# Side-chain replacements in a minibinder against a phage ZliS lysozyme family protein

The target was a ZliS lysozyme family protein from an uncultured Caudovirales phage.

Target sequence: MLSNWDESFKLVIQSEGGFTNDQKDKGNHLPDGREGCTMLGCTQAVWETYVGKQVTQEEMKQLKADDVKPLYKKNYWDSVRGDDLPVGMDYAVFDFAINAGPNAARKMTQTALGVTSDGVFGPATLNAIKNANGVELLGKFTDAKVKFYQGLSNFDVYGKGWLKRCSHVQQVATEMIG

Starting minibinder: RRFPTPEDFEPDTLDGARYFAQFLVAAATNERARERARDFLEVAKRSELHRDAIEDGRELLEARDPEAYAELERALR

Here is the predicted structure of the unmutated complex.
């Protein structure tokens, strides 16, 4: 729902770290060989692509949440059709898209619905979401996320944190539903 | 400065898939990144996460740079 974009972004951005130029993070390597950085979960590579020009790490460090908000909407929220999703599922799907990418998030939603998981939110998928019980669909989506994380090769290192996030997002999204 | 290798895009991890997706996004503005995207096709065979990252990159490029999108499509066949 368009009305839930601001709150969903605020919740997600609170979880993102500040500035880092740690070169052990491969996301901080620019495609042209420059050393890059990340600010508010947005890499310099992604930011330069979005604004259409090179920037400095100091310019990256000065970015605020409102600066990156349009990028998050275009690349994640709009990609999962957040404006067309019911309140609660819009936040939950957006949150997972940040972590695993929009195509994985769309496929996860379709798995939770029991429809074809092709990653395309066409009329059939959107109608199925609109007809679903919100709390039940959110529960199935969360169960599918837990199974996804449990299948990752580094679950034994990060799994506790990932499952804690799953529970948190489900709780907040359930409160959004009312 | 060493350019990424296929091993840098760790299969079956979110970090590896996220890094690969960011590289595909950069391909729209950097010829060297586009050439390297083709070298990483074997990575996509290793996990569904990397196939999802390719689809995310295609979606982004299709809207901004149709020629880069067409080149990426050829490389992914």
């Amino acid at each position: 729902m368009l009305s839930n974009w601001d709150e969903s972004f605020k919740l997600v951005i609170q979880s993102e770290g500040g500035f880092t130029n740690d070169q052990k993070d491969k996301g901080n390597h620019l495609p042209d060989g420059r050393e890059g950085c990340t600010m508010l979960g947005c890499t310099q590579a992604v930011w330069e692509t979005y604004v259409g020009k090179q920037v400095t790490q100091e310019e990256m460090k000065q970015l605020k949440a409102d600066d990156v908000k349009p990028l998050y909407k275009k690349n994640y929220w709009d990609s999962v059709r957040g404006d067309d999703l019911p309140v609660g599922m819009d936040y939950a799907v957006f949150d997972f898209a940040i972590n695993a990418g929009p195509n994985a998030a769309r496929k996860m939603t379709q798995t939770a619905l029991g429809v074809t998981s092709d990653g395309v939110f066409g009329p059939a998928t959107l109608n199925a979401i609109k007809n679903a019980n919100g709390v039940e669909l959110l529960g199935k989506f969360t169960d599918a996320k837990v199974k996804f994380y449990q299948g990752l090769s580094n679950f034994d290192v990060y799994g506790k944190g990932w499952l804690k996030r799953c529970s948190h997002v489900q709780q907040v999204a359930t409160e959004m539903i009312g | 400065r060493r350019f990424p290798t296929p091993e840098d895009f760790e299969p079956d991890t979110l970090d590896g898939a996220r890094y690969f997706a960011q590289f595909l996004v950069a391909a729209a503005t950097n010829e060297r990144a586009r050439e390297r995207a083709r070298d990483f096709l074997e990575v996509a065979k290793r996990s569904e996460l990397h196939r999802d990252a390719i689809e995310d990159g295609r979606e982004l490029l299709e809207a901004r740079d149709p020629e880069a999108y067409a080149e990426l499509e050829r490389a992914l066949r």

All structures and binding changes described here came from computational prediction rather than measurement.

## Round 1: Asp56Ala

Binder Asp56, in helix 3, lay against target Gly101 and Pro102 and hydrogen-bonded to the backbone of Asn103. Alanine was predicted to weaken binding sharply, and the starting design remained the template. The variant could not be placed reliably, probably because a methyl group cannot accept that hydrogen bond.

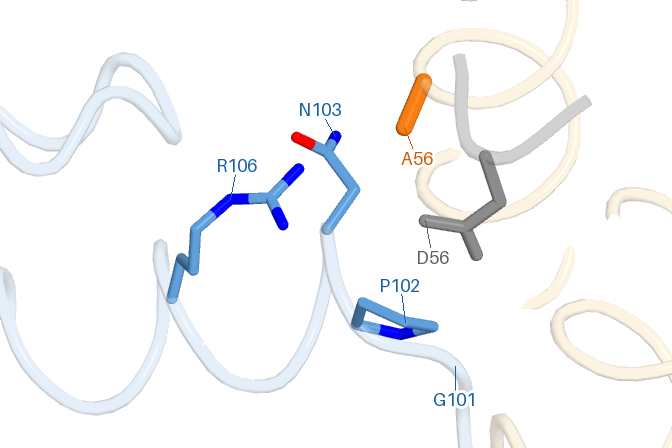
Asp56Ala overlaid on the template's pose near target Gly101, Pro102 and Asn103, with the old side chain gray, the new one orange and target residues blue. Only one of the repeated predictions is pictured each time, with dashes for its possible hydrogen bonds; the text counts only contacts that most of the models share.

## Round 2: Tyr19His

In binder helix 1, Tyr19 rested on target Lys26. Histidine left predicted binding essentially unchanged and was not kept. It touched Lys26 and Gly27 and hydrogen-bonded to their backbones, perhaps compensating for the smaller ring.

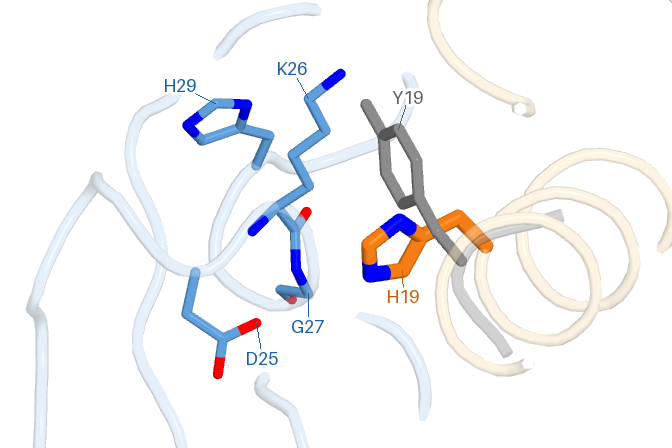
Tyr19His beside target Lys26 and Gly27.

## Round 3: Arg64Trp

Arg64, in binder helix 3, hydrogen-bonded to the backbone of target Thr49, close to the like charge of Lys74. Tryptophan was predicted to weaken binding. It met target Thr49, Tyr50, Lys74 and Asn75 and hydrogen-bonded to Asn75, but this broader contact apparently did not repay the lost backbone bond.

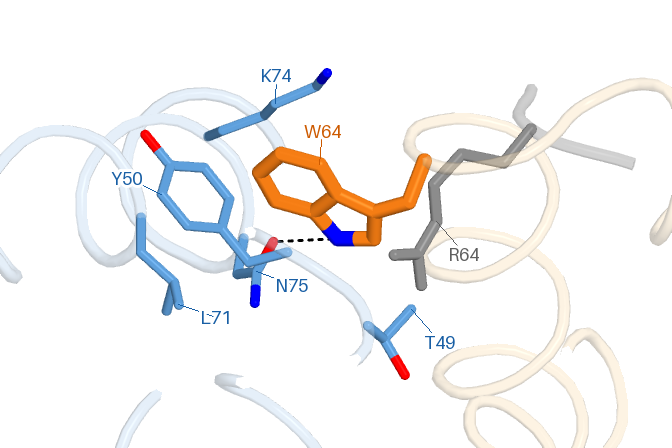
Arg64Trp among target Thr49, Tyr50, Lys74 and Asn75.

## Round 4: Glu48Gln and Leu49Ile

In binder helix 3, Glu48 formed a salt bridge with target Lys107, while Leu49 leaned on Phe148. Together the replacements were predicted to weaken binding greatly, and no dependable pose emerged. Either the lost charge or isoleucine's branching near the backbone could have been responsible.

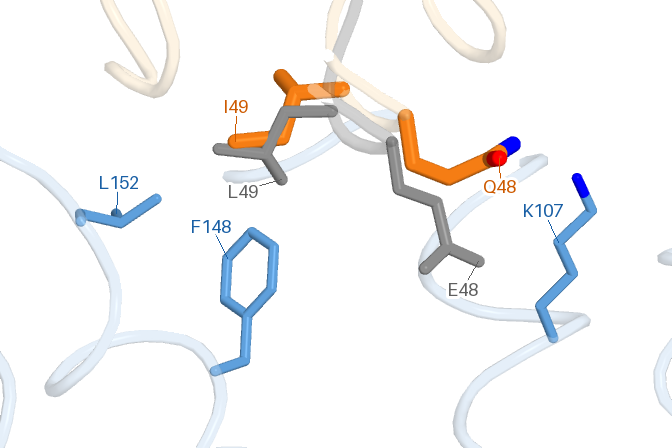
Glu48Gln and Leu49Ile with target Lys107, Phe148 and Leu152.

## Round 5: Thr29Ser

Binder Thr29, in helix 1, had no persistent contact with the target. Serine made no appreciable difference to predicted binding, so the template stood. It too stayed clear, suggesting that the threonine methyl mattered little.

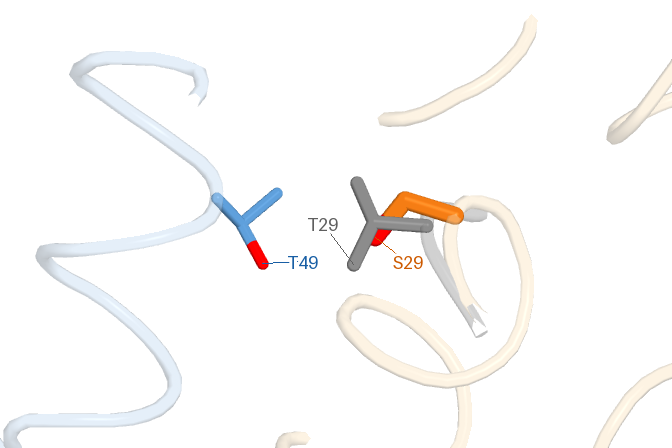
Thr29Ser near target Thr49.

## Round 6: Glu55Ile and Asp56Leu

Binder Glu55 lay against target Asn103, whose backbone hydrogen-bonded to binder Asp56 next to Gly101 and Pro102. Making both hydrophobic was predicted to weaken binding severely, and left the pose uncertain. Like alanine, leucine cannot supply the aspartate's hydrogen bond, although Glu55Ile may also have contributed.

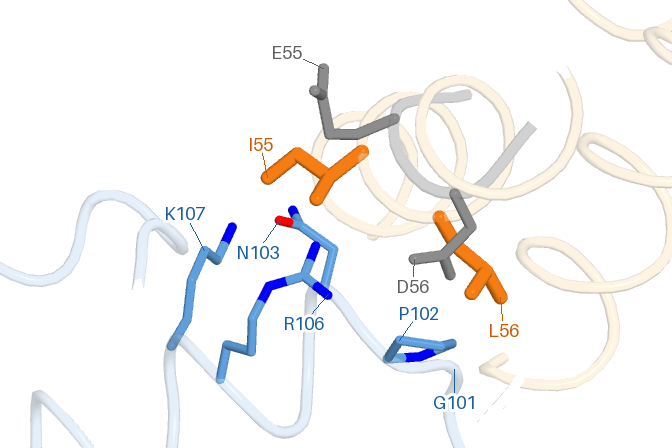
Glu55Ile and Asp56Leu overlaid on the template's pose near target Gly101, Pro102 and Asn103.

## Round 7: Tyr19Asp and Glu59Gln

Binder Tyr19 contacted target Lys26, and Glu59, in helix 3, hydrogen-bonded to target Ser79 and paired with Arg106. This combination was predicted to weaken binding markedly, with no trustworthy placement. Losing the ring, which histidine had preserved, could not be separated from losing the salt bridge.

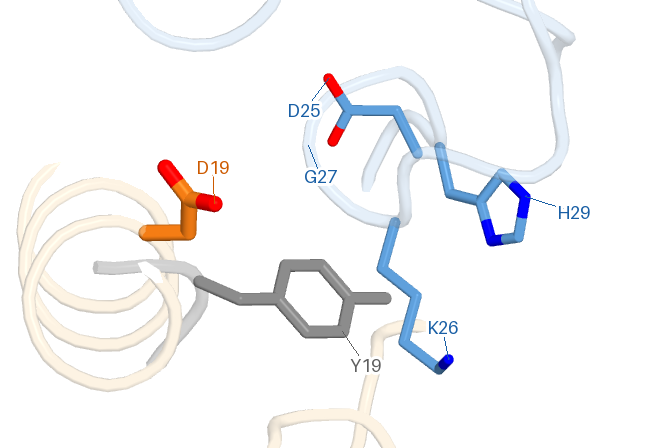
Tyr19Asp overlaid on the template's pose near target Lys26 and Gly27.

## Round 8: Asp52Thr

Asp52, in binder helix 3, hydrogen-bonded to target Asn103, touched Ala104 and formed a salt bridge with Lys107. Threonine was predicted to weaken binding drastically, and the complex became uncertain. A neutral, branched side chain presumably could not serve both the asparagine and the lysine.

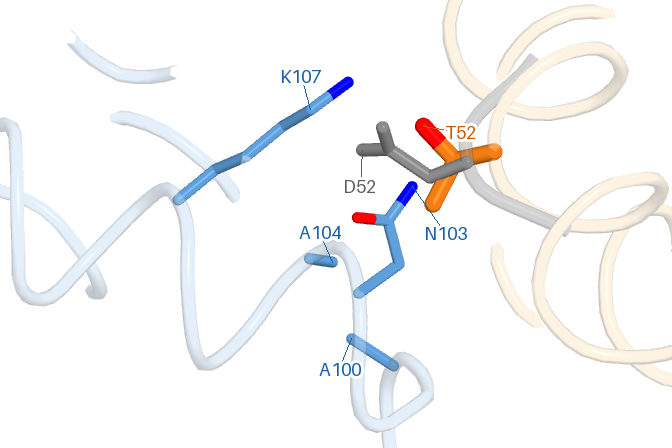
Asp52Thr with target Asn103, Ala104 and Lys107.

## Round 9: Leu49Phe

Binder Leu49, against target Phe148, was now replaced alone. Phenylalanine was predicted to weaken binding. No reliable pose was found, but a rigid ring may have fitted poorly where leucine had sat.

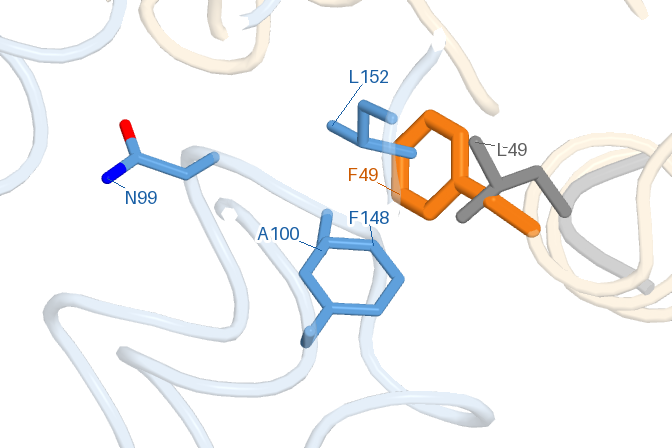
Leu49Phe near target Ala100, Phe148 and Leu152.

## Round 10: Ala53Arg

Ala53, in binder helix 3, made no lasting target contact. Arginine was predicted to strengthen binding substantially, and this variant became the template. The longer side chain only grazed target Ala100 and Gly101, too little contact to explain so large a gain.

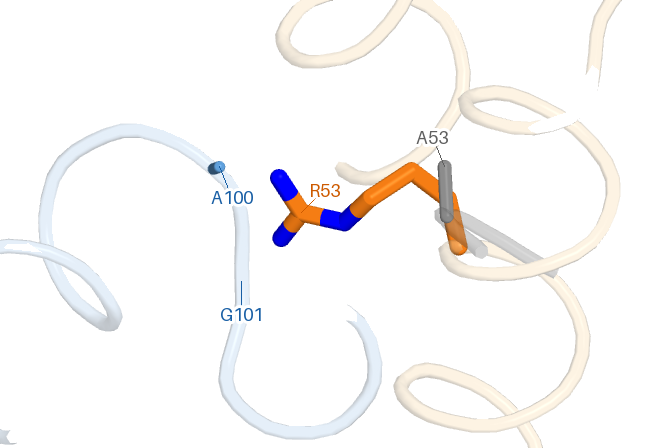
Ala53Arg beside target Ala100 and Gly101.

## Round 11: Asp8Glu and Ala44Ile

In the template, binder loop residue Asp8 made a backbone hydrogen bond to target Lys26, while Ala44, in helix 2, had no regular target partner. The pair was predicted to weaken binding considerably, leaving no credible pose. The added bulk might have disturbed either the loop or the binder's own helical packing.

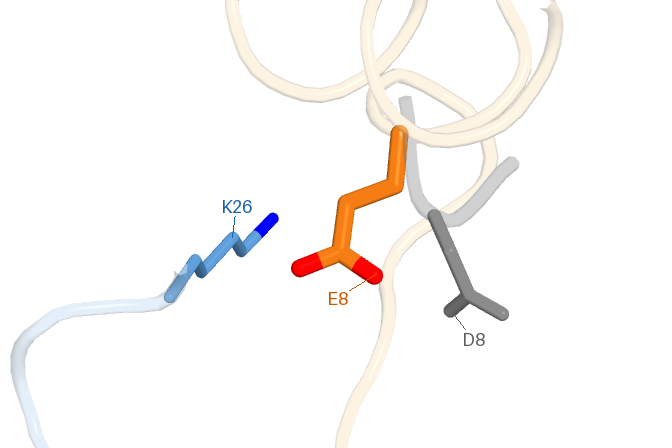
Asp8Glu overlaid on the template's pose beside target Lys26.

## Round 12: Glu42Asp

Glu42, in binder helix 2, did not consistently touch the target. Shortening it to aspartate was predicted to weaken binding steeply, and the pose became unreliable. Contacts offered no explanation, though aspartate's lower helix propensity might have mattered.

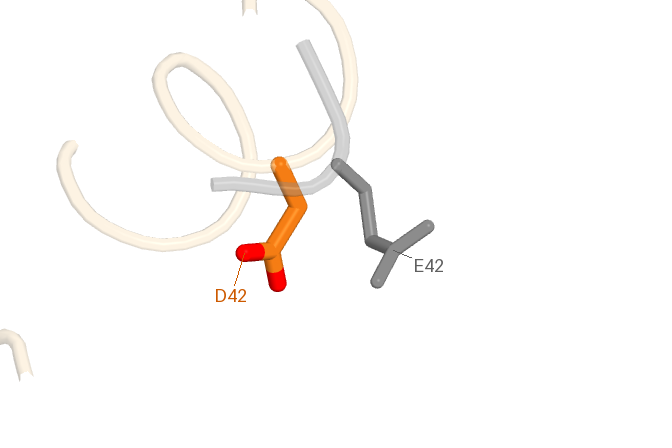
Glu42Asp, with no target residue close enough to draw.

## Round 13: Thr13Ser and His50Leu

Binder Thr13, in a loop, rested on target Asn154; His50, in helix 3, had no stable target contact. These replacements were predicted to weaken binding greatly. Ser13 merely brushed target Ser153 and Asn154, and Leu50 stayed clear. Binder Arg53 settled against target Ala100, but binder Gln22 lost its packing against Thr43. A looser loop contact was plausible, although neither replacement was tested alone.

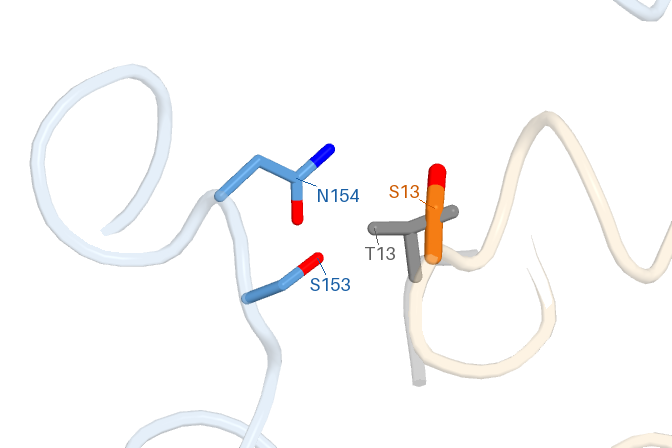
Thr13Ser beside target Ser153 and Asn154.

## Round 14: Leu41Ala and Gly57Asn

Neither Leu41, in binder helix 2, nor Gly57, in helix 3, engaged the target steadily. The double replacement was predicted to strengthen binding and became the template, retaining Arg53.

The new residues also stayed off the target, but contacts shifted elsewhere. Binder Arg1 gained packing and a hydrogen bond with target His29, and binder Phe23 met Pro31. Binder Glu10 and Glu59 lost salt bridges to target Lys26 and Arg106, respectively, and binder Gln22 no longer packed against Thr43. The binder may have reseated itself, with neither replacement individually creditable.

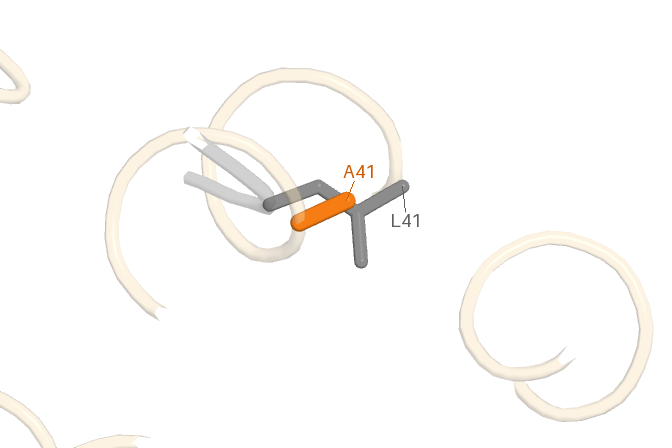
Leu41Ala, with no target residue near enough to show.

## Round 15: Leu49Trp

Binder Leu49 still lay against target Phe148. Tryptophan was predicted to weaken binding severely, and no convincing pose resulted. As with phenylalanine, the ring was probably too bulky for the site.

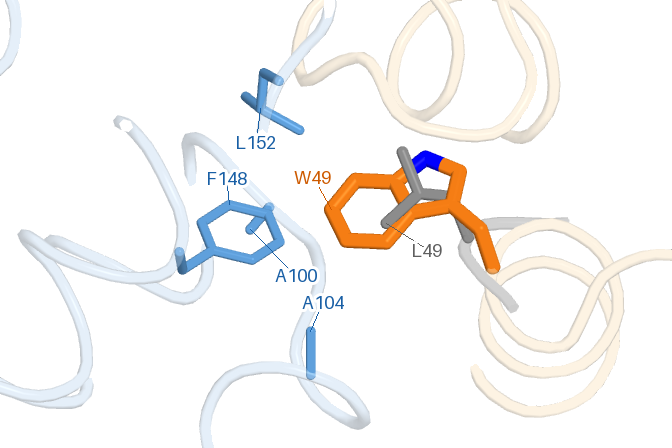
Leu49Trp near target Ala104, Phe148 and Leu152.

## Round 16: Glu48Arg and Arg53Ser

Binder Glu48 paired with target Lys107, while binder Arg53 skimmed Asn99, Ala100 and Gly101. Replacing both was predicted to weaken binding. Arg48 scarcely reached Lys107, Ser53 had no sustained contact, and binder Asp52 lost its packing against target Ala104. Both the charge reversal beside a lysine and the removal of the helpful Arg53 could have contributed.

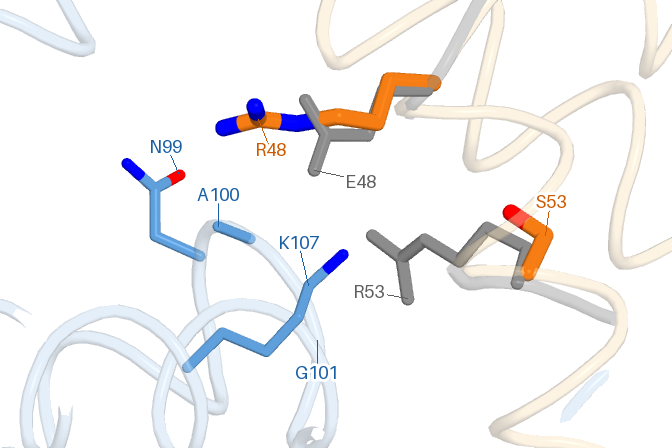
Glu48Arg and Arg53Ser with target Asn99, Ala100, Gly101 and Lys107.

## Round 17: Arg18His and Leu49Tyr

Arg18, in binder helix 1, hydrogen-bonded to the backbone of target Gly41, and binder Leu49 contacted Phe148. This pair was predicted to weaken binding sharply. His18 lay against target Thr43 instead, Tyr49 touched Phe148 and Leu152, and binder Arg1 lost its contacts with His29. Histidine was probably too short to reach Gly41, and the ring at 49 may have added to the cost.

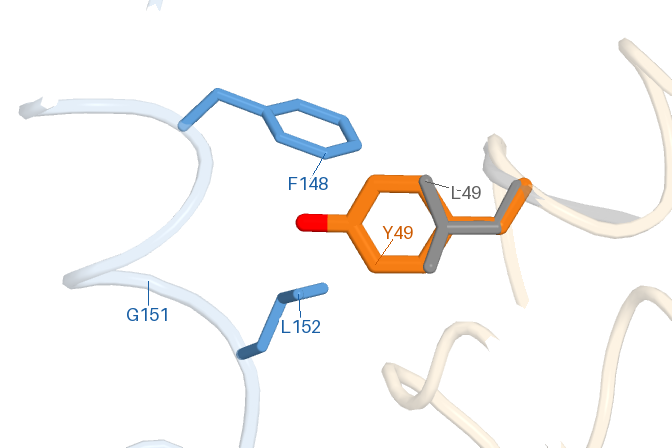
Leu49Tyr beside target Phe148, Gly151 and Leu152.

## The resulting design

The best design was the round 14 template, carrying Leu41Ala, Ala53Arg and Gly57Asn. Its interface was confidently modelled, and it was predicted to bind much more strongly than the starting design.

Final minibinder: RRFPTPEDFEPDTLDGARYFAQFLVAAATNERARERARDFAEVAKRSELHRDRIEDNRELLEARDPEAYAELERALR

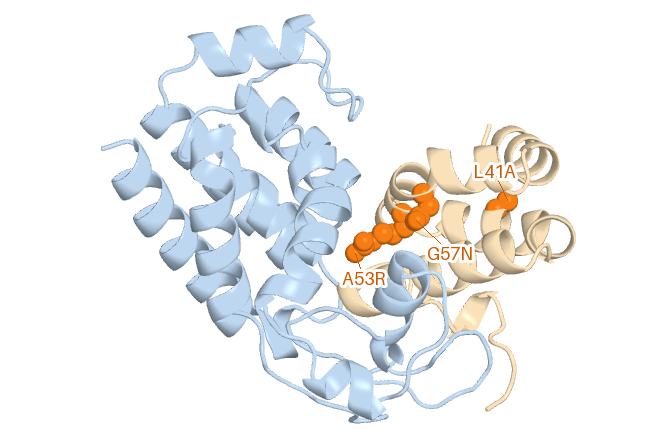
The final complex, with the target pale blue, the binder pale orange and side chains differing from the start as orange spheres.

## What this target wants from a binder

The predictions favored carboxylates along binder helix 3: Asp52 at target Asn103 and Lys107, Asp56 at the Asn103 backbone and, on evidence from paired replacements only, Glu48 at Lys107. Beside target Phe148 they favored leucine at binder position 49. They also favored Arg53, and Ala41 with Asn57, for reasons that direct contacts left unclear.

On binder helix 1, the untested Leu14 sat among target Asn99, Ala100, Phe148, Leu152 and Trp162. Arg18 and Gln22 supplied hydrogen bonds around target Gly41, Gly27 and Thr43, and position 19 accepted tyrosine or histidine against Lys26. The binder's preceding loop held target Ser153 and Asn154 through Asp12 and Thr13.

The predictions argued against removing the carboxylates at binder positions 52 and 56, placing aromatic rings at 49 or tryptophan at 64, and assuming that a conservative replacement away from the interface, such as Glu42Asp, would be harmless.